Engineer: A tryptophan on one of the target's helices stands out at this site, in a surface that runs past small polar and hydrophobic side chains to several arginines. The target is a DUF4231 domain-containing protein from Siphonobacter, possibly just one domain of it.

Target sequence: MLAGFGTASAQTPADFQKDSLRRAYDRETIFVFGNGTRFAKGGRAYASGIRQKNLEREFEFSTAGLSEYKAYRKLRTISSILTVASLGTTIVGLTSVNNRGSNAYWAWWGAGIAIGLGNGVISGQANNRLQQAVWIRNRDALTR

The starting design is an 85-residue minibinder: MSKEEVKEEFEALMYFVYQLDANIDPYVQLLLELVIDFFDDDDLDADDVDKIEKRLRKALVKIIKELAKDIKKRYIKQLKKAEKQ

Modelled complex:
Amino acid sequence: MLAGFGTASAQTPADFQKDSLRRAYDRETIFVFGNGTRFAKGGRAYASGIRQKNLEREFEFSTAGLSEYKAYRKLRTISSILTVASLGTTIVGLTSVNNRGSNAYWAWWGAGIAIGLGNGVISGQANNRLQQAVWIRNRDALTR
Amino acid sequence: MSKEEVKEEFEALMYFVYQLDANIDPYVQLLLELVIDFFDDDDLDADDVDKIEKRLRKALVKIIKELAKDIKKRYIKQLKKAEKQ
């Protein structure tokens, strides 16, 4: 009806709908960075807070998004444990440096490397889960 | 220590330093999360977290560089000692 009256600057019903969707996208979606320690929403950056409580709160309306976020949190905990274990095995290897001819010395170094590689895999999986959680949450925010 | 033993020790210690440097991101992440979870009073904003992360990374880089330097000094001293024998 009014869509046909426009010049190049005139607004159509579809133009108003596009503006509304764009504003909803800009207002409601989040972008997560710093491995979950910070996120952006509405053009502003926020700290995720103690135990990422502020970030977790952003998923509470999205059942599937929250589920993926919790999977991410479990994987982050495992990665933190592997980080400590990798450092510990490397330090033990160092305390055995004067016994470098022993198989135990090289076994400790090998264990540290293996734990480090496993941690790389776990960290990658954690990042994938976090990105899936964000994608699902943002979709739910725009379609609720 | 023989010359061979001095070289093997140096290589092991430098390998440790290389592993620390290669895995610096997980260490920074762990330390940052500890600072946030145990020492934050919910007052930190995103800029504060970013600054703390950068300071932690800078400190770890400095420690790694100082370790490498000390290991190299130890190697030179031990090599000279082994050559006199």
């Amino acid at each position: 009806m009014l869509a046909g009256f426009g010049t190049a600057s005139a607004q159509t019903p579809a133009d108003f709908q596009k503006d509304s969707l764009r504003r909803a996208y800009d207002r409601e979606t989040i972008f997560v960075f710093g491995n979950g320690t910070r996120f952006a929403k509405g053009g502003r950056a926020y700290a995720s807070g103690i135990r990422q409580k502020n970030l977790e709160r952003e998923f509470e309306f999205s059942t599937a998004g929250l589920s993926e976020y919790k999977a991410y949190r479990k994987l982050r905990t495992i990665s933190s444990i592997l980080t400590v274990a990798s450092l510990g095995t490397t330090i033990v290897g160092l305390t055995s440096v004067n016994n470098r001819g022993s198989n135990a010395y090289w076994a400790w170094w090998g264990a540290g490397i293996a734990i480090g590689l496993g941690n790389g895999v776990i960290s990658g999986q954690a990042n994938n889960r976090l990105q899936q959680a964000v994608w699902i949450r943002n979709r739910d925010a725009l379609t609720r | 220590m023989s010359k061979e033993e001095v070289k093997e020790e140096f290589e092991a210690l430098m390998y440790f330093v290389y592993q620390l440097d290669a895995n610096i991101d997980p260490y920074v992440q762990l330390l940052l999360e500890l600072v946030i979870d145990f020492f934050d009073d919910d007052d930190l904003d995103a800029d504060d977290v970013d600054k703390i992360e950068k300071r932690l990374r800078k400190a770890l880089v400095k420690i790694i560089k100082e370790l490498a330097k000390d290991i190299k000094k130890r190697y030179i001293k031990q090599l000279k000692k082994a050559e006199k024998q």

How do they meet?

Analyst: The binder's first helix runs from that tryptophan, target W109, past target T83 to R76 and R51. Its second helix meets target R38 on a strand. All structures and outcomes here are computed, and none reflects a measured affinity. Each variant is compared with the parent, the best design so far, and mutations always refer to the binder.

Engineer: What does Q19N+L20S+P26D do?

Analyst: Q19 rests on target W109 and P26 on target T83, while L20 has no steady partner. The variant ranks far lower, with no reliable binding arrangement predicted. Shorter or more polar side chains may cover this helical face poorly, but no single mutation can be blamed.

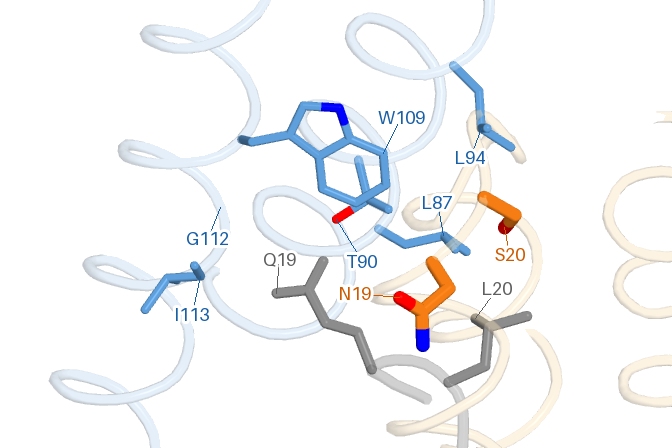
Q19N and L20S laid onto the parent's pose near target T90, L94 and W109, with old side chains gray, new ones orange and target residues blue. The close-ups each come from a single predicted structure, whose polar contacts are dashed; only those that persist from model to model count as bonds in the text.

Engineer: And E5Q+E9V+A12M?

Analyst: E5 is free, E9 lies against target V97 and A12 against target Y105. This scores far below the parent. Q5 reaches target R100, V9 keeps V97, and M12 spreads over target Y105, W106 and W109. But the binder moves, and Q29 loses its hydrogen bond to target N35. Local gains may disturb the fit farther along.

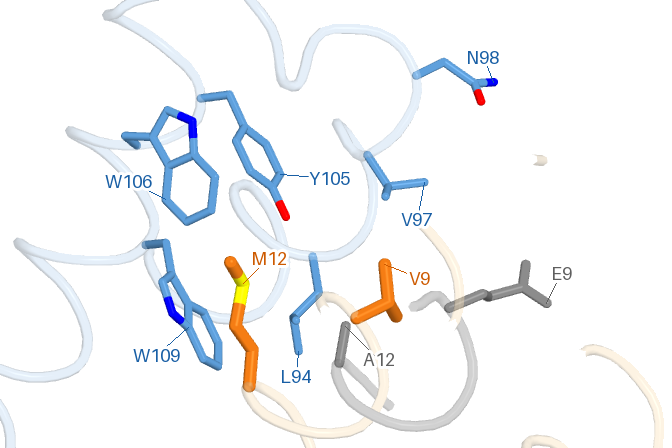
A12M and E9V near target V97, Y105, W106 and W109.

Engineer: What about V49I+D50L, on the second helix?

Analyst: Both positions meet target R38, V49 by packing and D50 through a salt bridge. The pair is predicted to be strongly deleterious, leaving no trustworthy pose. Leucine cannot balance an arginine's charge, which is a plausible cause.

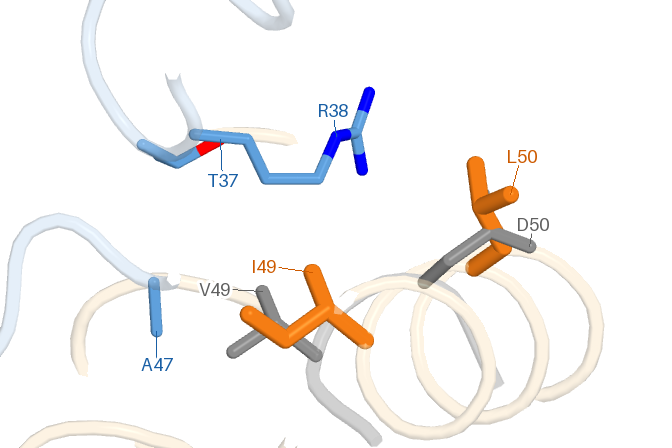
V49I and D50L near target T37, R38 and A47.

Engineer: How does E5Q+P26F+D40G fare?

Analyst: E5 has no partner, P26 touches target T83, and D40, in the loop, touches target I50. It ranks higher and becomes the parent. F26 keeps T83 and adds target N119, Q5 makes a backbone hydrogen bond with target R100, and G40 only grazes I50. A ring bridging two target helices may help, though the mutations share the credit.

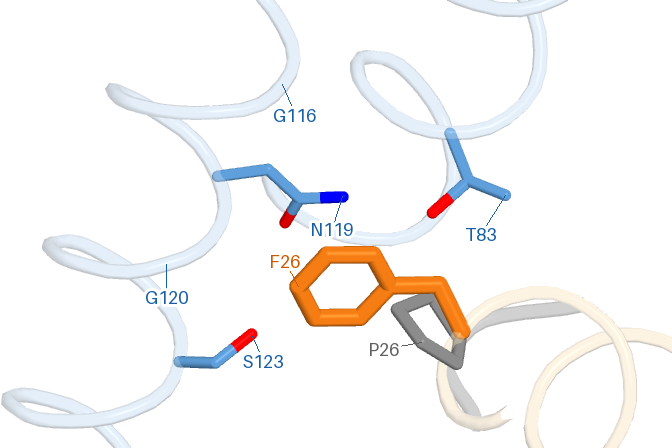
P26F near target T83, N119 and S123.

Engineer: From there, E8Y+Q29R+L44R?

Analyst: E8 forms a salt bridge with target R100, Q29 hydrogen-bonds to target N35 and leans on R76, and L44 brushes target A47. A much weaker binder is expected, and its placement is uncertain. Removing an acid and adding positive charges probably suits this arginine-rich surface badly.

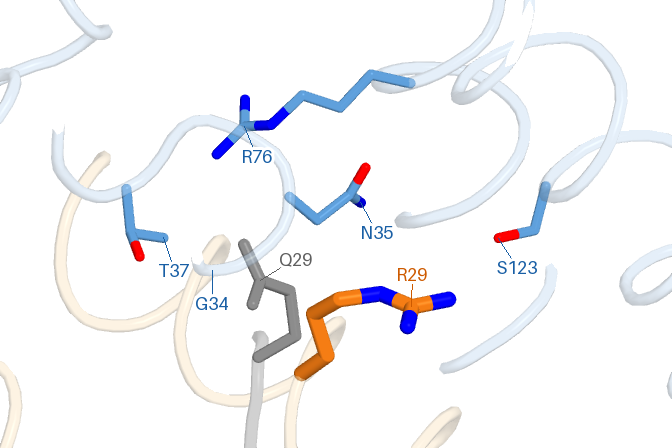
Q29R near target N35, T37 and R76.

Engineer: What happens with E9H+L13V+N23E?

Analyst: L13 sits against target L94, while E9 skims target R100 and N23 skims target S86. The variant falls far below the parent. H9 hydrogen-bonds to target Y105 and V13 meets target W109, but E8 stops packing against R100 and Y15 leaves W109. The new contacts apparently fail to replace the old ones.

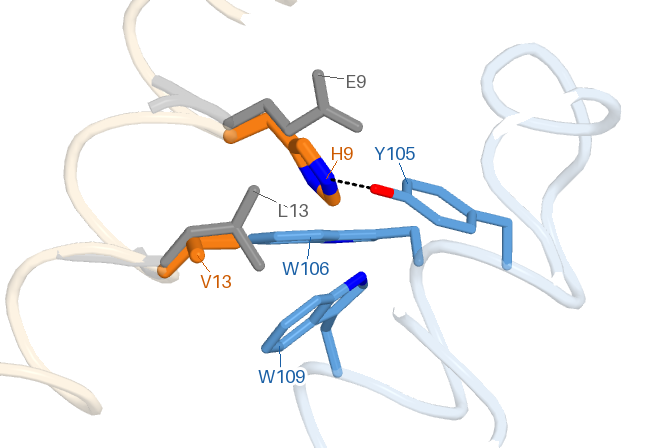
E9H and L13V near target Y105, W106 and W109, with the old binder laid onto the new pose.

Engineer: And Q19T+Q29D+L44M?

Analyst: In this parent Q19 contacts target T90, Q29 engages target N35 and R76, and L44 is just within reach of target A47. It ranks lower. T19 has no lasting contact, D29 holds N35 but loses its backbone and R76, and M44 changes little. Binder L30 also leaves target T83. The loss may reflect thinner coverage along the helix.

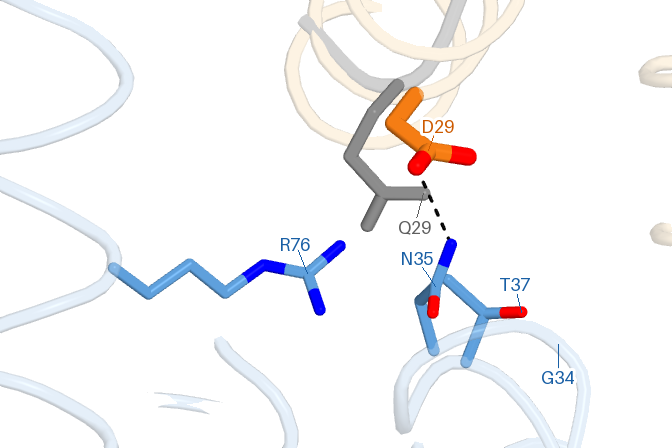
Q29D near target N35, T37 and R76.

Engineer: What comes of Q5E+Q19W+E33W?

Analyst: Q5 has its backbone bond with target R100, Q19 meets target T90, and E33 pairs with target R76. The prediction is strongly deleterious. W33 lies across target G36, T37, Q52 and R76, W19 hardly engages, and E5 is unattached. The salt bridges to R76 and R100 both vanish, and added bulk seems a poor substitute.

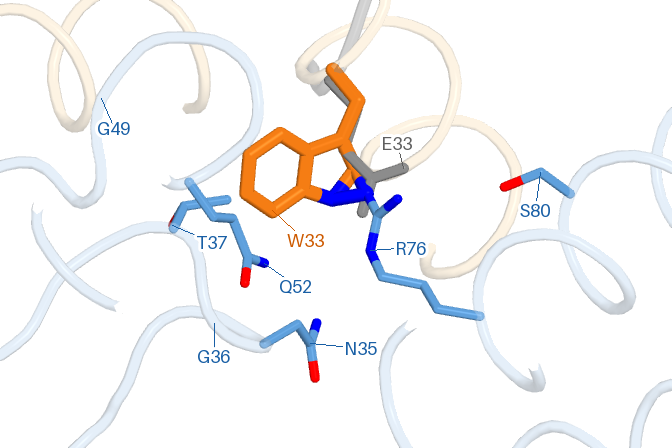
E33W near target G36, T37, Q52 and R76.

Engineer: How about E33M+G40K+E53Q?

Analyst: E33 and E53 form salt bridges with target R76 and R38 respectively, and G40 lies at the edge of target I50. This ranks far lower, without a dependable pose. Again, the likely trouble is taking acids away from arginines while adding positive charge.

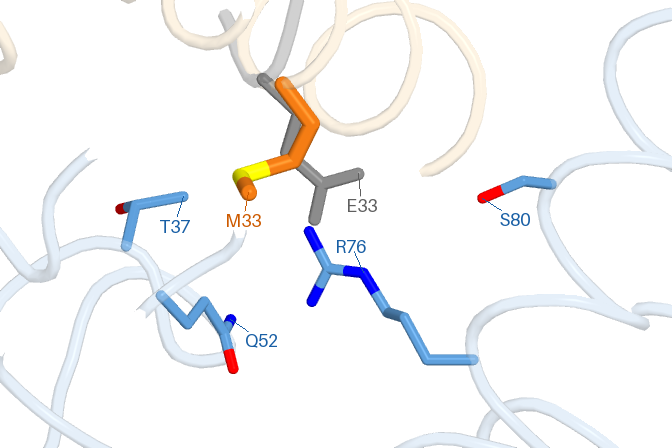
E33M near target T37, Q52 and R76.

Engineer: And D37Y+D50F?

Analyst: D37 hydrogen-bonds to the backbone of target R51, and D50 pairs with target R38. The variant is expected to be a far weaker binder. Y37 still bonds to R51 and F50 lies against R38, but the binder shifts and loses E8's bridge to target R100. Rings can stack on arginines, yet the charge probably matters more here.

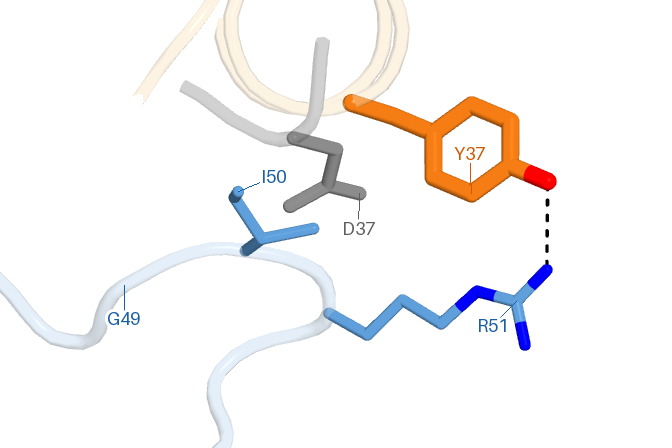
D37Y near target G49, I50 and R51.

Engineer: What does L13K+E33D give?

Analyst: L13 contacts target L94, and E33 bridges to target R76. It scores above the parent and is carried forward. D33 keeps the salt bridge with a shorter side chain, while K13 only brushes L94. Binder A12, Y15 and Q19 gain target Y105, W106 and I113 respectively, though E8 loses target R100. The helix may seat better, but neither mutation is isolated.

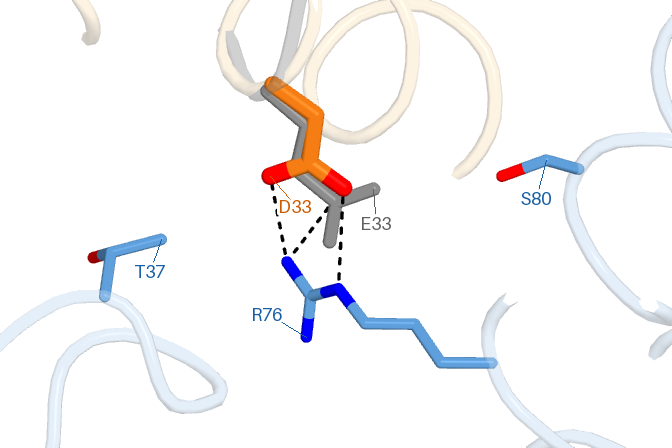
E33D near target T37, R76 and S80.

Engineer: Then F16H+F26D+Q29D?

Analyst: F16 covers target T90, I91 and L94, F26 spans target T83 and N119, and Q29 meets target N35 and R76. The set is predicted to be deleterious. H16, D26 and D29 hydrogen-bond to target Y105, N119 and N35 respectively, but the packing just gained by A12, Y15 and Q19 disappears. Polar bonds seemingly do not repay the loss of two hydrophobic rings.

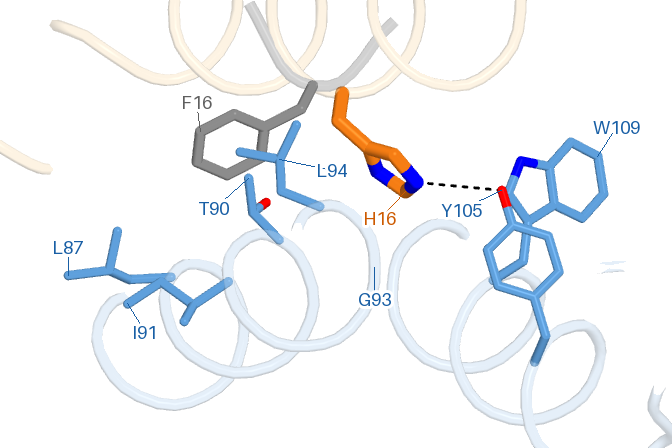
F16H near target T90, G93, L94 and Y105.

Engineer: What about Y27E+L32I?

Analyst: Y27 lies over target T83 and L87, and L32 against target T37. The result is far below the parent. I32 keeps T37, but E27 retains only T83, and the binder slides, pulling Y15 off target W109 and F16 off target L94. A carboxylate is probably a poor neighbor for L87.

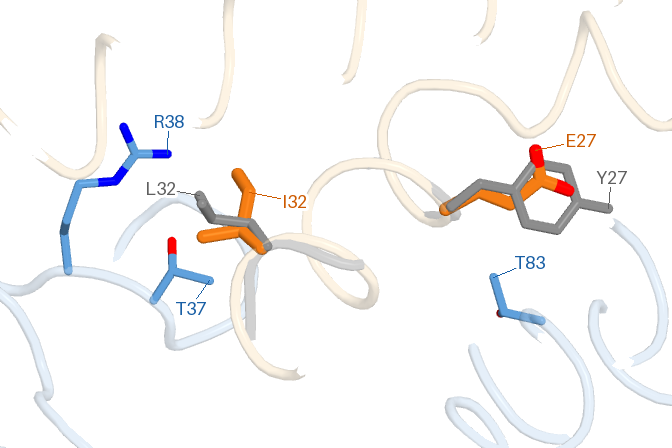
Y27E and L32I near target T37, R38 and T83, with the old binder laid onto the new pose.

Engineer: And L30F+I36L+D45S?

Analyst: L30 contacts target T83. I36 is marginally in touch with target G49 and I50, and D45 with target A47. The change is predicted to be neutral, so the parent stays. F30 trades T83 for target S80 and V84, perhaps an even exchange, and the other positions remain peripheral.

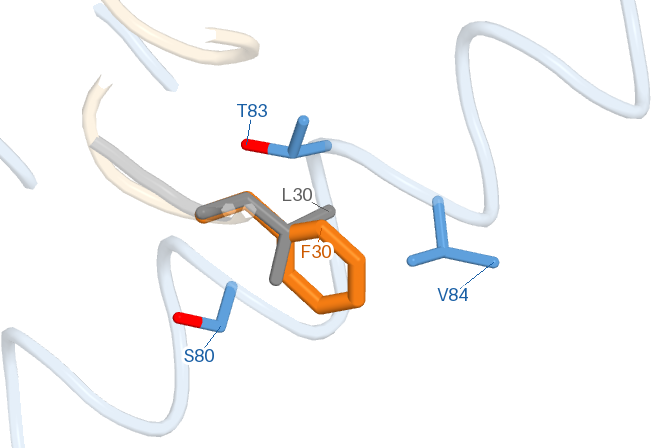
L30F near target S80, T83 and V84.

Engineer: How does E9I+A12L+F16Y do?

Analyst: E9 grazes target N98, A12 meets target Y105, and F16 covers target T90, I91 and L94. This is expected to be a stronger binder, and it becomes the parent. I9 and L12 both reach target V97 and R100, and E8 regains its bridge to R100. Y16 lies across target T90, G93, L94 and W109 and hydrogen-bonds to Y105. Unlike histidine, tyrosine may supply that bond while keeping a large ring, although the gain belongs to the whole set.

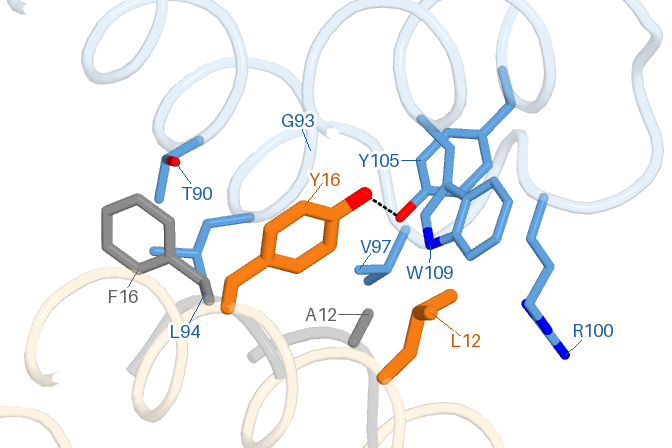
F16Y and A12L near target L94, V97, R100, Y105 and W109.

Engineer: What of Q19F+D37E+F39M?

Analyst: Q19 and F39 have no steady partners here, and D37 bonds to the backbone of target R51. It ranks lower. F19 reaches target S86, W109 and G112, E37 swaps the backbone bond for a salt bridge, and M39 stays out of contact. Y16 loses its bond to target Y105, so those lost hydrogen bonds may outweigh the additions.

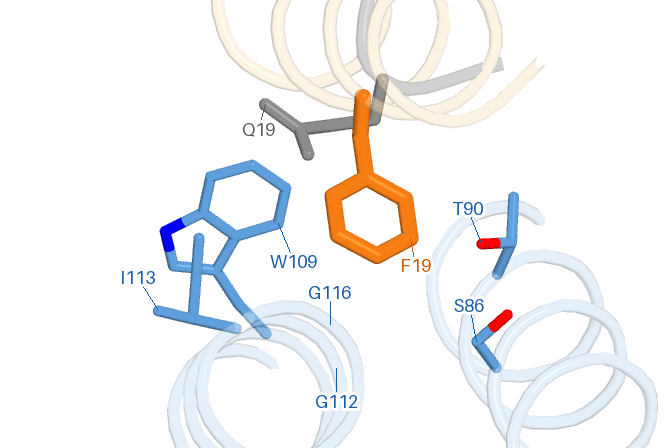
Q19F near target S86, W109 and G112.

Engineer: And L12A+Y15A+L30F?

Analyst: L12 touches target V97, R100 and Y105, Y15 rests on target W109, and L30 on target T83. It scores about level with the parent, which is kept. Both alanines meet target W106, A15 still contacts W109, and F30 adds target S80 and V84. Y16 gains bonds to the target backbone while E8 loses its salt bridge. Smaller side chains may allow a closer approach that offsets the losses.

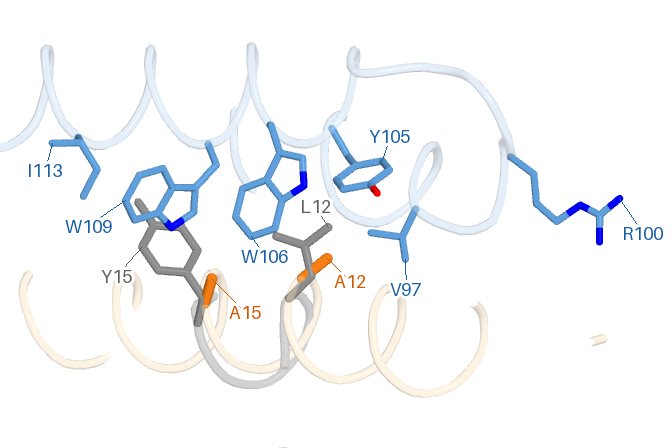
L12A and Y15A near target V97, Y105, W106 and W109.

Engineer: What does E8D+L30H do?

Analyst: E8 pairs with target R100, and L30 sits against target T83. A weaker binder is predicted. D8 scarcely reaches R100, while H30 hydrogen-bonds to target S80 and touches V84. Aspartate may be too short here, or histidine too polar where leucine and phenylalanine are tolerated.

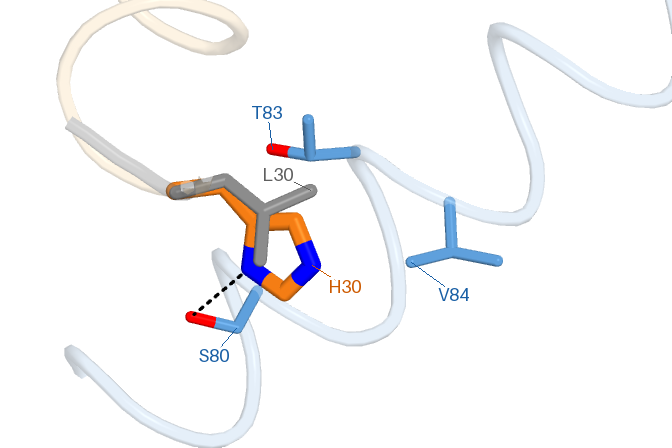
L30H near target S80, T83 and V84.

Engineer: And Q29D+Y75R?

Analyst: Q29 bonds to target N35 and leans on R76, while Y75 has no regular contact with the target. The ranking is essentially unchanged, and the parent stays. D29 keeps the bond to N35, and R75 finds no partner. This suggests that the earlier losses involving Q29D owe more to its companion mutations.

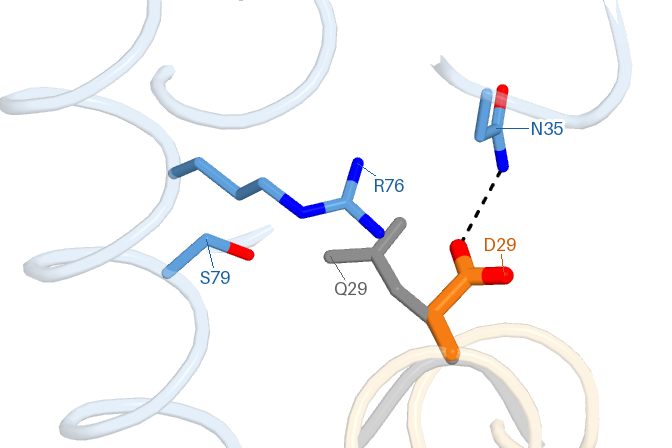
Q29D near target N35, R76 and S79.

Engineer: Which design is best overall?

Analyst: The one carrying E5Q+E9I+A12L+L13K+F16Y+P26F+E33D+D40G. It ranks far higher than the start, and its predicted interface is confident.

Final sequence: MSKEQVKEIFELKMYYVYQLDANIDFYVQLLLDLVIDFFGDDDLDADDVDKIEKRLRKALVKIIKELAKDIKKRYIKQLKKAEKQ

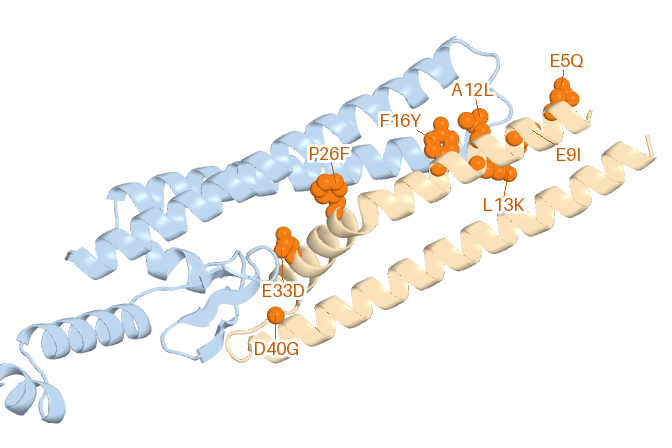
The final complex, with the target pale blue, the binder pale orange and side chains that differ from the start as orange spheres.

Engineer: So what does this target want from a binder?

Analyst: The predictions favor hydrophobic coverage of its helices and acids facing its arginines, though mutations come in groups and individual roles are inferred. Coverage comes from binder I9 and L12 near target V97, Y16 between target L94, Y105 and W109, F26 across target T83 and N119, and Y27 over target L87. Positions 12 and 15 can shrink in at least one combination, and position 30 accepts leucine or phenylalanine.

The favored acids are binder D33 at target R76, D50 and E53 at target R38, and D37 at the backbone of target R51. Binder E8 at target R100 helps complete the set, but appears more dispensable. Position 29 suits a side chain that hydrogen-bonds to target N35, either glutamine or aspartate.

The predictions argue against replacing those acids with hydrophobic residues, putting arginine at 29, or exchanging the rings at 16, 26 and 27 for smaller polar side chains. They also favor leaving Q19 alone, since every variant that changes it ranks lower.